Q: The target is a bacterial PemK family transcriptional regulator.

Target sequence: MAEVNRGEIWQFSFPTPNRRRPVLVLTRQEILGQLHSVTVAPITTTIRGIPSEVVIGTECGLKMASAANLDNLATVPKSGLRSFVGTVSTDVLAEIREALLFALGFDNV

Starting minibinder: QKELSPEEDKEYRKKRQEEIIKIIRHAHKLFDEEEKKNMKKNAKEVFGKRGFSEEQIEEIKKILSQ

Modelled complex:
Amino acid sequence: MAEVNRGEIWQFSFPTPNRRRPVLVLTRQEILGQLHSVTVAPITTTIRGIPSEVVIGTECGLKMASAANLDNLATVPKSGLRSFVGTVSTDVLAEIREALLFALGFDNV
Amino acid sequence: QKELSPEEDKEYRKKRQEEIIKIIRHAHKLFDEEEKKNMKKNAKEVFGKRGFSEEQIEEIKKILSQ
């Protein structure tokens, strides 16, 4: 599993405590292969219902309804992406773009 | 939030401003050229109303030009 694609959900390995948490890969597809790191949104089961979250369901391979949190984007090494979970739809990626614009304050421009 | 004192509200806004700049540092690669152009065009209006300094607004524009 050497290739990582935009829109994929992977379990990311955090160093301590030794645990894996799902992240959504957001880096543009055309540059992903050239980079050692990727931009991800963390995914949690805590859904607060705010515009900077995007709800993601079990249809994407998650065990339960979750949210991608666009207030907490991170750049992480590809080597920490341990196991493939699933892929979000293009509609979800569009929602993520809108949620990100909201988080930054560009939702009306 | 609405029950925050004036000092607590200022501190919350300052933290939020710093977090927004961090988000832009991670996210600028996610936007295409047209989106970044629009963001730079509107940055002074959008961030000025939210209390960002001129230096912070210029840093944001610089990040969006990368």
């Amino acid at each position: 599993m050497a290739e990582v694609n935009r829109g994929e959900i992977w379990q990311f390995s955090f160093p301590t405590p030794n645990r894996r948490r799902p992240v959504l890969v957001l880096t543009r597809q055309e540059i992903l292969g050239q980079l050692h790191s990727v931009t991800v949104a963390p995914i949690t089961t805590t859904i607060r219902g705010i515009p900077s979250e995007v709800v993601i369901g079990t249809e994407c391979g998650l065990k339960m309804a979750s949210a991608a949190n666009l207030d907490n984007l991170a750049t992480v090494p590809k080597s920490g992406l341990r196991s493939f979970v699933g892929t979000v739809s293009t509609d979800v990626l569009a929602e993520i773009r809108e949620a990100l614009l909201f988080a930054l304050g560009f939702d009306n421009v | 939030q609405k029950e925050l004192s004036p000092e607590e509200d200022k501190e919350y806004r300052k933290k939020r401003q710093e977090e927004i700049i961090k988000i832009i540092r991670h996210a600028h690669k996610l936007f295409d050229e047209e989106e970044k152009k629009n963001m730079k065009k509107n940055a002074k209006e959008v961030f000025g109303k939210r209390g960002f300094s001129e230096e912070q607004i210029e840093e944001i524009k610089k990040i969006l030009s990368q």

A: All structures and binding effects here are computed, not measured.

Q: In the binder, K22 has no steady contact, K29 grazes target R28, and N42 grazes target F106 and V109. Is K22L/K29Y/N42E tighter, looser or the same?

A: Tighter, by prediction, so it becomes the best design so far. Y29 packs against target T27 and I31, while L22 and E42 make little or no contact. Binder M39 gains target L101, though some contacts elsewhere lapse. An aromatic ring beside positive R28 plausibly suits better than lysine, but the edits share the credit.

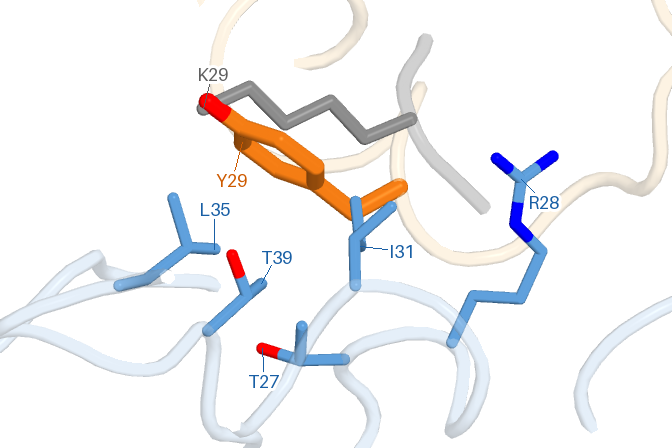
K29Y near target T27, R28 and I31, with the old side chain gray, the new one orange and target residues blue. These views use one predicted model apiece and draw its polar contacts as dashes; only those that persist from model to model count as bonds in the text.

Q: Binder L30 rests on target L26, and binder F47 on target F106. How does L30E/F47Y rate?

A: Most likely harmful: predicted binding falls, and the pose becomes uncertain. Both edits put polar groups against hydrophobic partners, which may cost hydration without supplying a hydrogen bond in return.

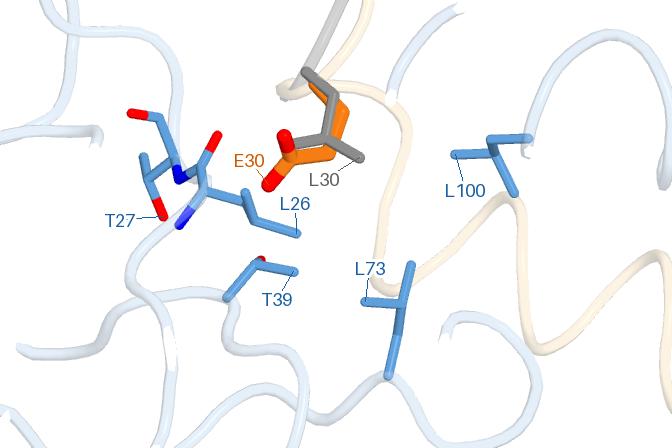
L30E laid onto the earlier pose, near target L26, T39 and L100.

Q: Binder F31 packs against target L100, L101 and L104, and binder M39 against L101 and F106. Does F31L/M39F strengthen binding?

A: No, predicted binding gets much weaker, with no reliable pose. Both replacements are hydrophobic, so shape may be the issue: leucine offers less surface than phenylalanine, and a rigid ring cannot bend like methionine.

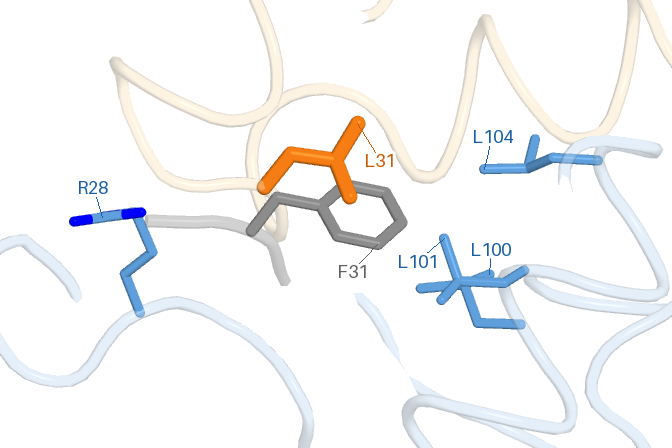
F31L near target L100, L101 and L104.

Q: Binder D32 brushes target R97, E35 forms a salt bridge with it, and M39 lies on target L101 and F106. What is the verdict on D32S/E35V/M39F?

A: Much looser in the prediction, and the binder cannot be placed with confidence. Two negative charges near R97 disappear, but M39F also recurs, so the cause is unresolved.

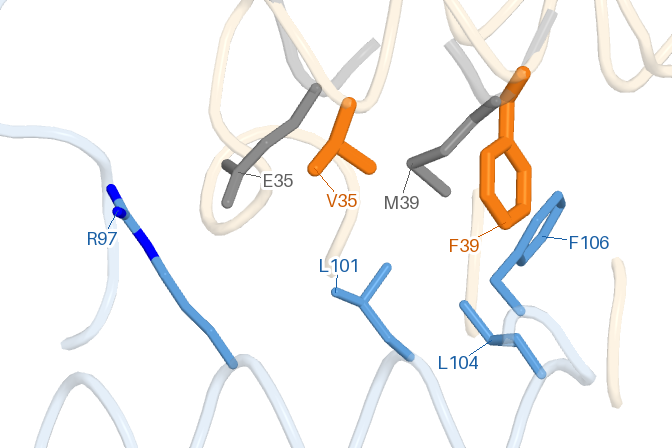
M39F and E35V laid onto the earlier pose, near target R97, L101 and F106.

Q: Binder E35 pairs with target R97, and binder R50 hydrogen-bonds to the backbone of target L104. How would you rate E35T/R50Q?

A: Most likely neutral for predicted binding, so it is not kept. T35 trades the salt bridge for packing on target L101, and Q50 preserves the backbone bond. That suggests the bridge is replaceable and that position 50 can work without a charge.

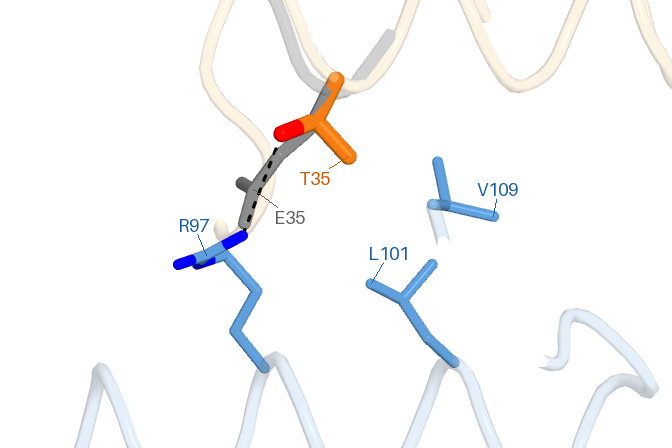
E35T near target R97, L101 and V109, with the old binder laid onto the new pose.

Q: Binder A27 only skims target L73 and L100, and binder H28 has no lasting contact. Does A27T/H28S strengthen binding?

A: Yes, predicted binding strengthens, and both edits carry forward. Binder T27 packs on target L100, and S28 hydrogen-bonds to target R28. The backbone of binder R25 also bonds to R28, binder H26 bonds to target T27, and binder I23 meets target T39. Slightly more bulk at 27 and a small hydroxyl at 28 may seat this first helix more snugly.

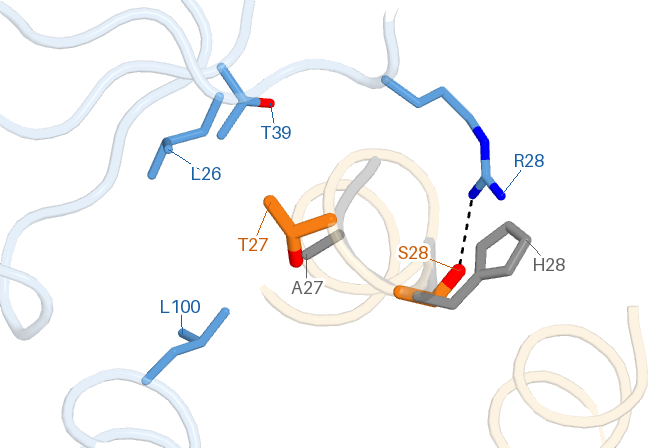
A27T and H28S near target R28, T39 and L100, with the old binder laid onto the new pose.

Q: Binder I23 sits on target T39 and L73, S28 bonds to target R28, and binder M39 covers target L101 and F106. Is I23M/S28E/M39F tighter, looser or the same?

A: Far looser, as modelled, with no trustworthy pose. Glutamate could in principle pair with arginine, but it may be too long to replace serine here. With M39F present again, neither of the other edits can be judged separately.

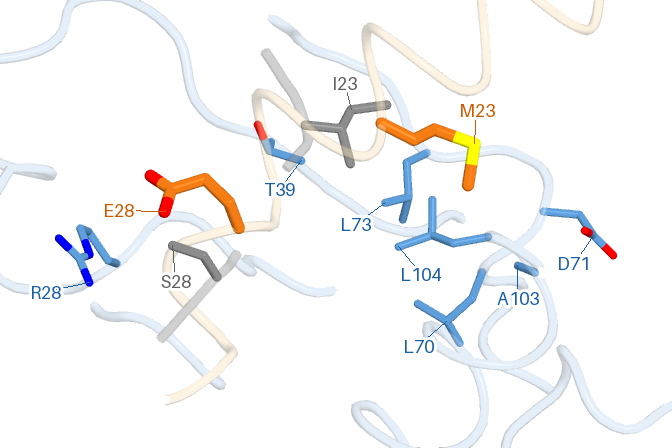
I23M and S28E near target R28, T39 and L73.

Q: Binder R16 grazes target D71 and L73, L22 now packs on target T75, and I24 on target L104. How does R16A/L22F/I24L rate?

A: Very harmful, the prediction says. A16 has no steady contact, F22 lies on target L73, and L24 keeps L104. Binder I23 shifts from target T39 to L104, and the hydrogen bonds from binder R25 to target R28 and binder H26 to target T27 vanish. The altered shapes may nudge the helix away from those polar partners.

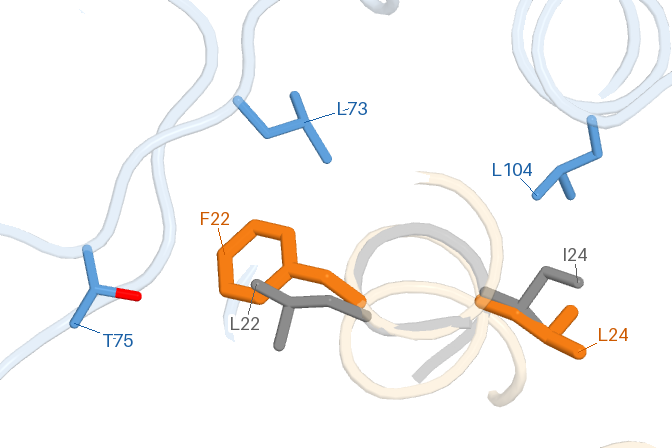
L22F and I24L near target L73, T75 and L104, with the old binder laid onto the new pose.

Q: Binder Y29 now packs against target R6, L26 and R28 and bonds to the L26 backbone, while binder M39 touches target L101 and F106. Does Y29E/M39N strengthen binding?

A: No, it is expected to weaken greatly, and the pose is in doubt. Glutamate complements the arginines in charge but lacks the ring's broad face, and asparagine is short and polar for a hydrophobic patch. Either could explain the drop.

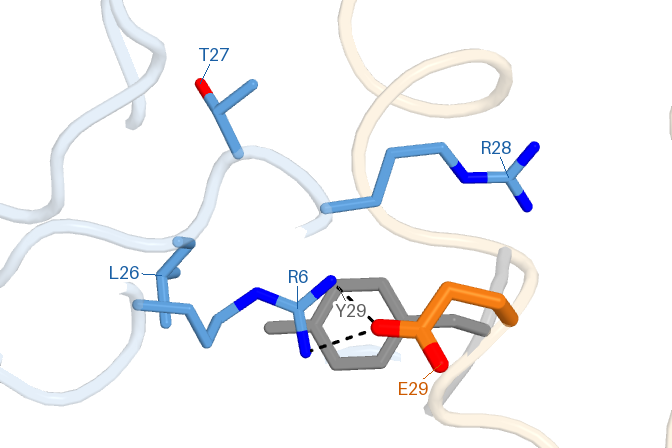
Y29E near target R6, L26 and R28.

Q: Binder E19 lightly touches target L73, A74 and T75, and binder I23 packs on target T39 and L73. What is your verdict on E19D/I23T?

A: Much looser, by prediction. D19 makes no steady contact, and T23 keeps only L73. Binder R25 and S28 lose their bonds to target R28, and binder E42 leaves target F106. Both replacements are smaller, so lost reach may loosen the wider fit.

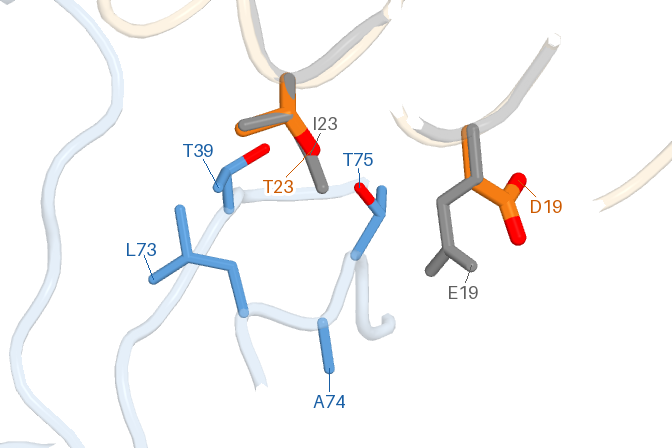
I23T and E19D near target T39, L73, A74 and T75.

Q: Binder Y29 lies against target R6, L26 and R28, binder F31 against target R97, L100 and L101, and R50 bonds to the target L104 backbone. How would you rate Y29L/F31Y/R50M?

A: Most likely very harmful to predicted binding, with no dependable pose. Leucine and methionine side chains cannot make the hydrogen bonds that Y29 and R50 supply, and Y31 brings a hydroxyl toward leucines. Any of these could contribute.

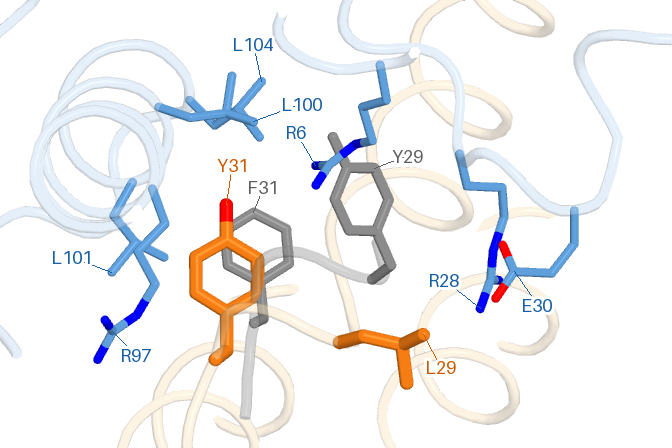
F31Y and Y29L near target R6, R28, R97, L100 and L101.

Q: Binder T27 contacts target L100, and binder F31 spans target R97, L100 and L101. Does T27V/F31L strengthen binding?

A: No, modelled binding gets weaker. V27 packs on target L26, T39 and L100, but L31 retains only L101, and binder R25 and S28 stop bonding to target R28. The extra packing at 27 apparently fails to repay the loss of the ring and those bonds.

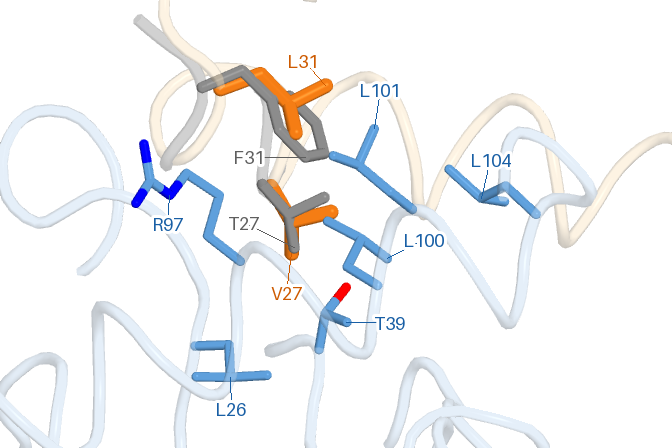
F31L and T27V near target L26, T39, L100 and L101.

Q: Binder R16 skims target D71 and L73, and L30 now brushes target L93, I96, R97 and L100. Is R16V/L30E tighter, looser or the same?

A: Far looser in the model, which finds no convincing pose. Even a lightly touching leucine may matter, since glutamate puts a charge among mostly hydrophobic neighbours. However, R16 is also replaced in another poorly predicted variant, so both remain suspects.

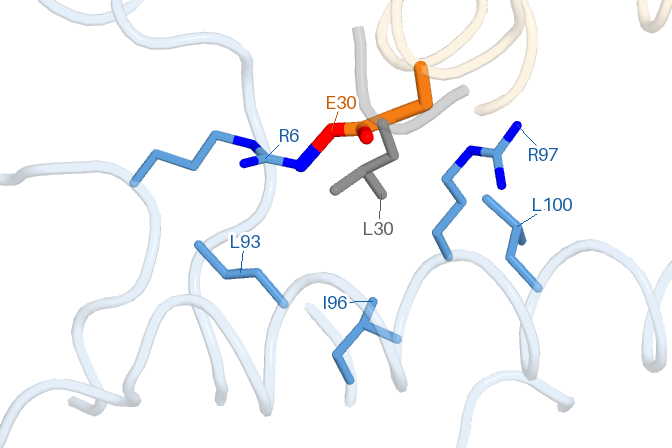
L30E near target L93, I96, R97 and L100.

Q: Binder E3 has no steady target contact, and E35 packs against target R97 and forms a salt bridge with it. How does E3Y/E35R rate?

A: Highly beneficial, by prediction, making it the best design so far. R35 forms a salt bridge with target E98, packs on L101 and V109, and bonds to the V109 backbone. Binder L30 settles on target R97, and binder M39 gains V109. Arginine's reach seems to outweigh its like charge beside R97. Y3 still makes no steady contact, so R35 is the likelier cause, though it is not tested alone.

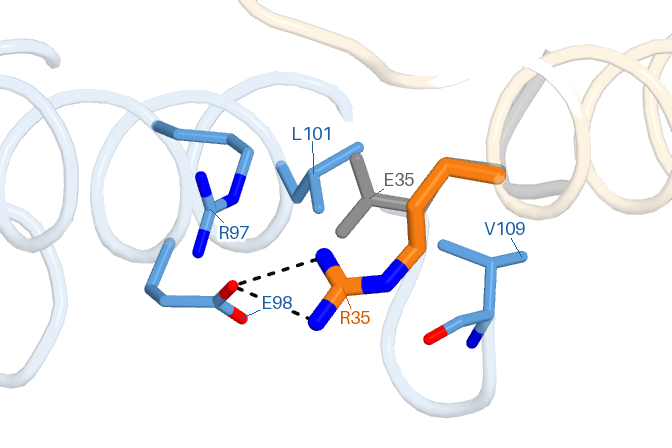
E35R near target R97, E98, L101 and V109.

Q: Binder R35 engages target E98, L101 and V109 close to R97, and binder M39 packs on target L101, F106 and V109. Does R35T/M39F strengthen binding?

A: No, predicted binding is much weaker. T35 keeps only L101. F39 holds F106 but swaps L101 and V109 for L104, which binder I24 no longer touches. Losing arginine's contacts could account for much of this, although every variant containing M39F fares very poorly.

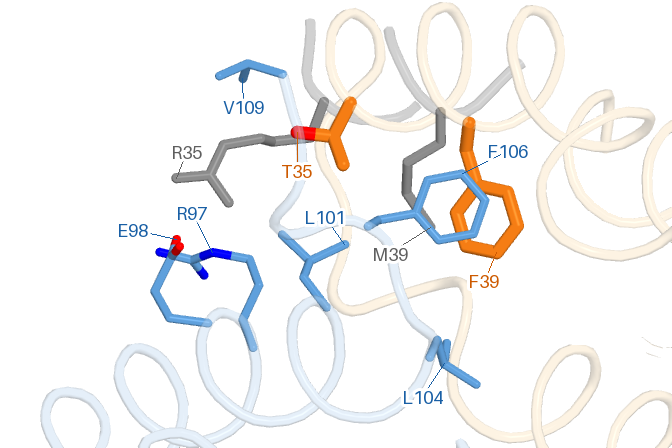
R35T and M39F near target E98, L101, L104, F106 and V109.

Q: Binder L22 packs on target T75, L30 on target R97, and E42 on target F106. What is the verdict on L22I/L30G/E42L?

A: Much looser, as computed, and the pose is unreliable. Glycine removes a packing side chain and tends to destabilize helices, so L30G is a plausible cause, but the other edits are not cleared.

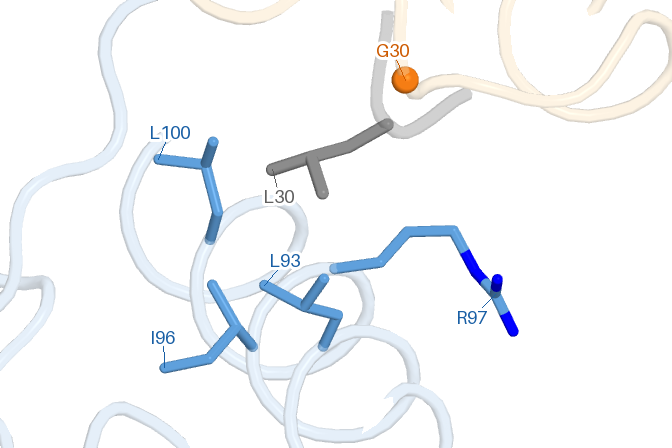
L30G laid onto the earlier pose, near target L93, I96, R97 and L100.

Q: Which design is best overall?

A: The one carrying E3Y/K22L/A27T/H28S/K29Y/E35R/N42E. It has a confidently modelled interface and is predicted to bind far better than the start.

Final sequence: QKYLSPEEDKEYRKKRQEEIILIIRHTSYLFDEERKKNMKKEAKEVFGKRGFSEEQIEEIKKILSQ

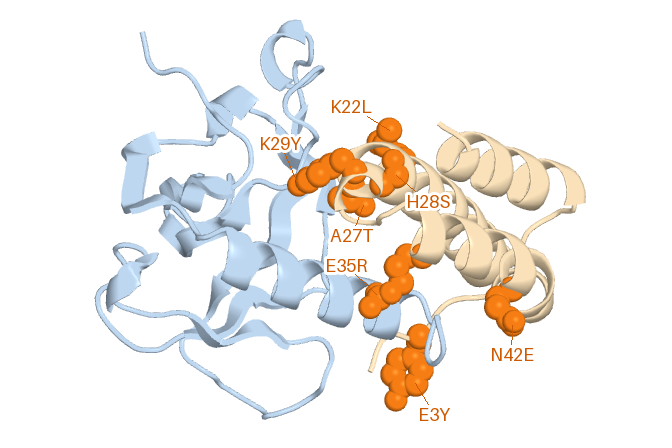
The final complex, with the target pale blue, the binder pale orange and side chains that differ from the start as orange spheres.

Q: What does this target want from a binder?

A: The predictions favor hydrophobic cover for target L100, L101, L104 and F106. The binder supplies it with phenylalanine at 31, flexible methionine at 39, and I24, V46 and F47, with L30 alongside on target R97. They also favor long, positive arginine at 35 to reach target E98 and V109, and a hydrogen-bond donor at 50 for the target L104 backbone.

Around target L26, T27, R28 and T39, they favor packing combined with hydrogen bonds: isoleucine at binder position 23, histidine at 26, small hydroxyl side chains at 27 and 28, and tyrosine at 29.

They disfavor variants with glutamate or glycine at 30, a replaced ring at 29 or 31, phenylalanine or asparagine at 39, or broken bonds to target R28. Because the edits come in groups, these cautions are firmer for the combinations than for any single residue.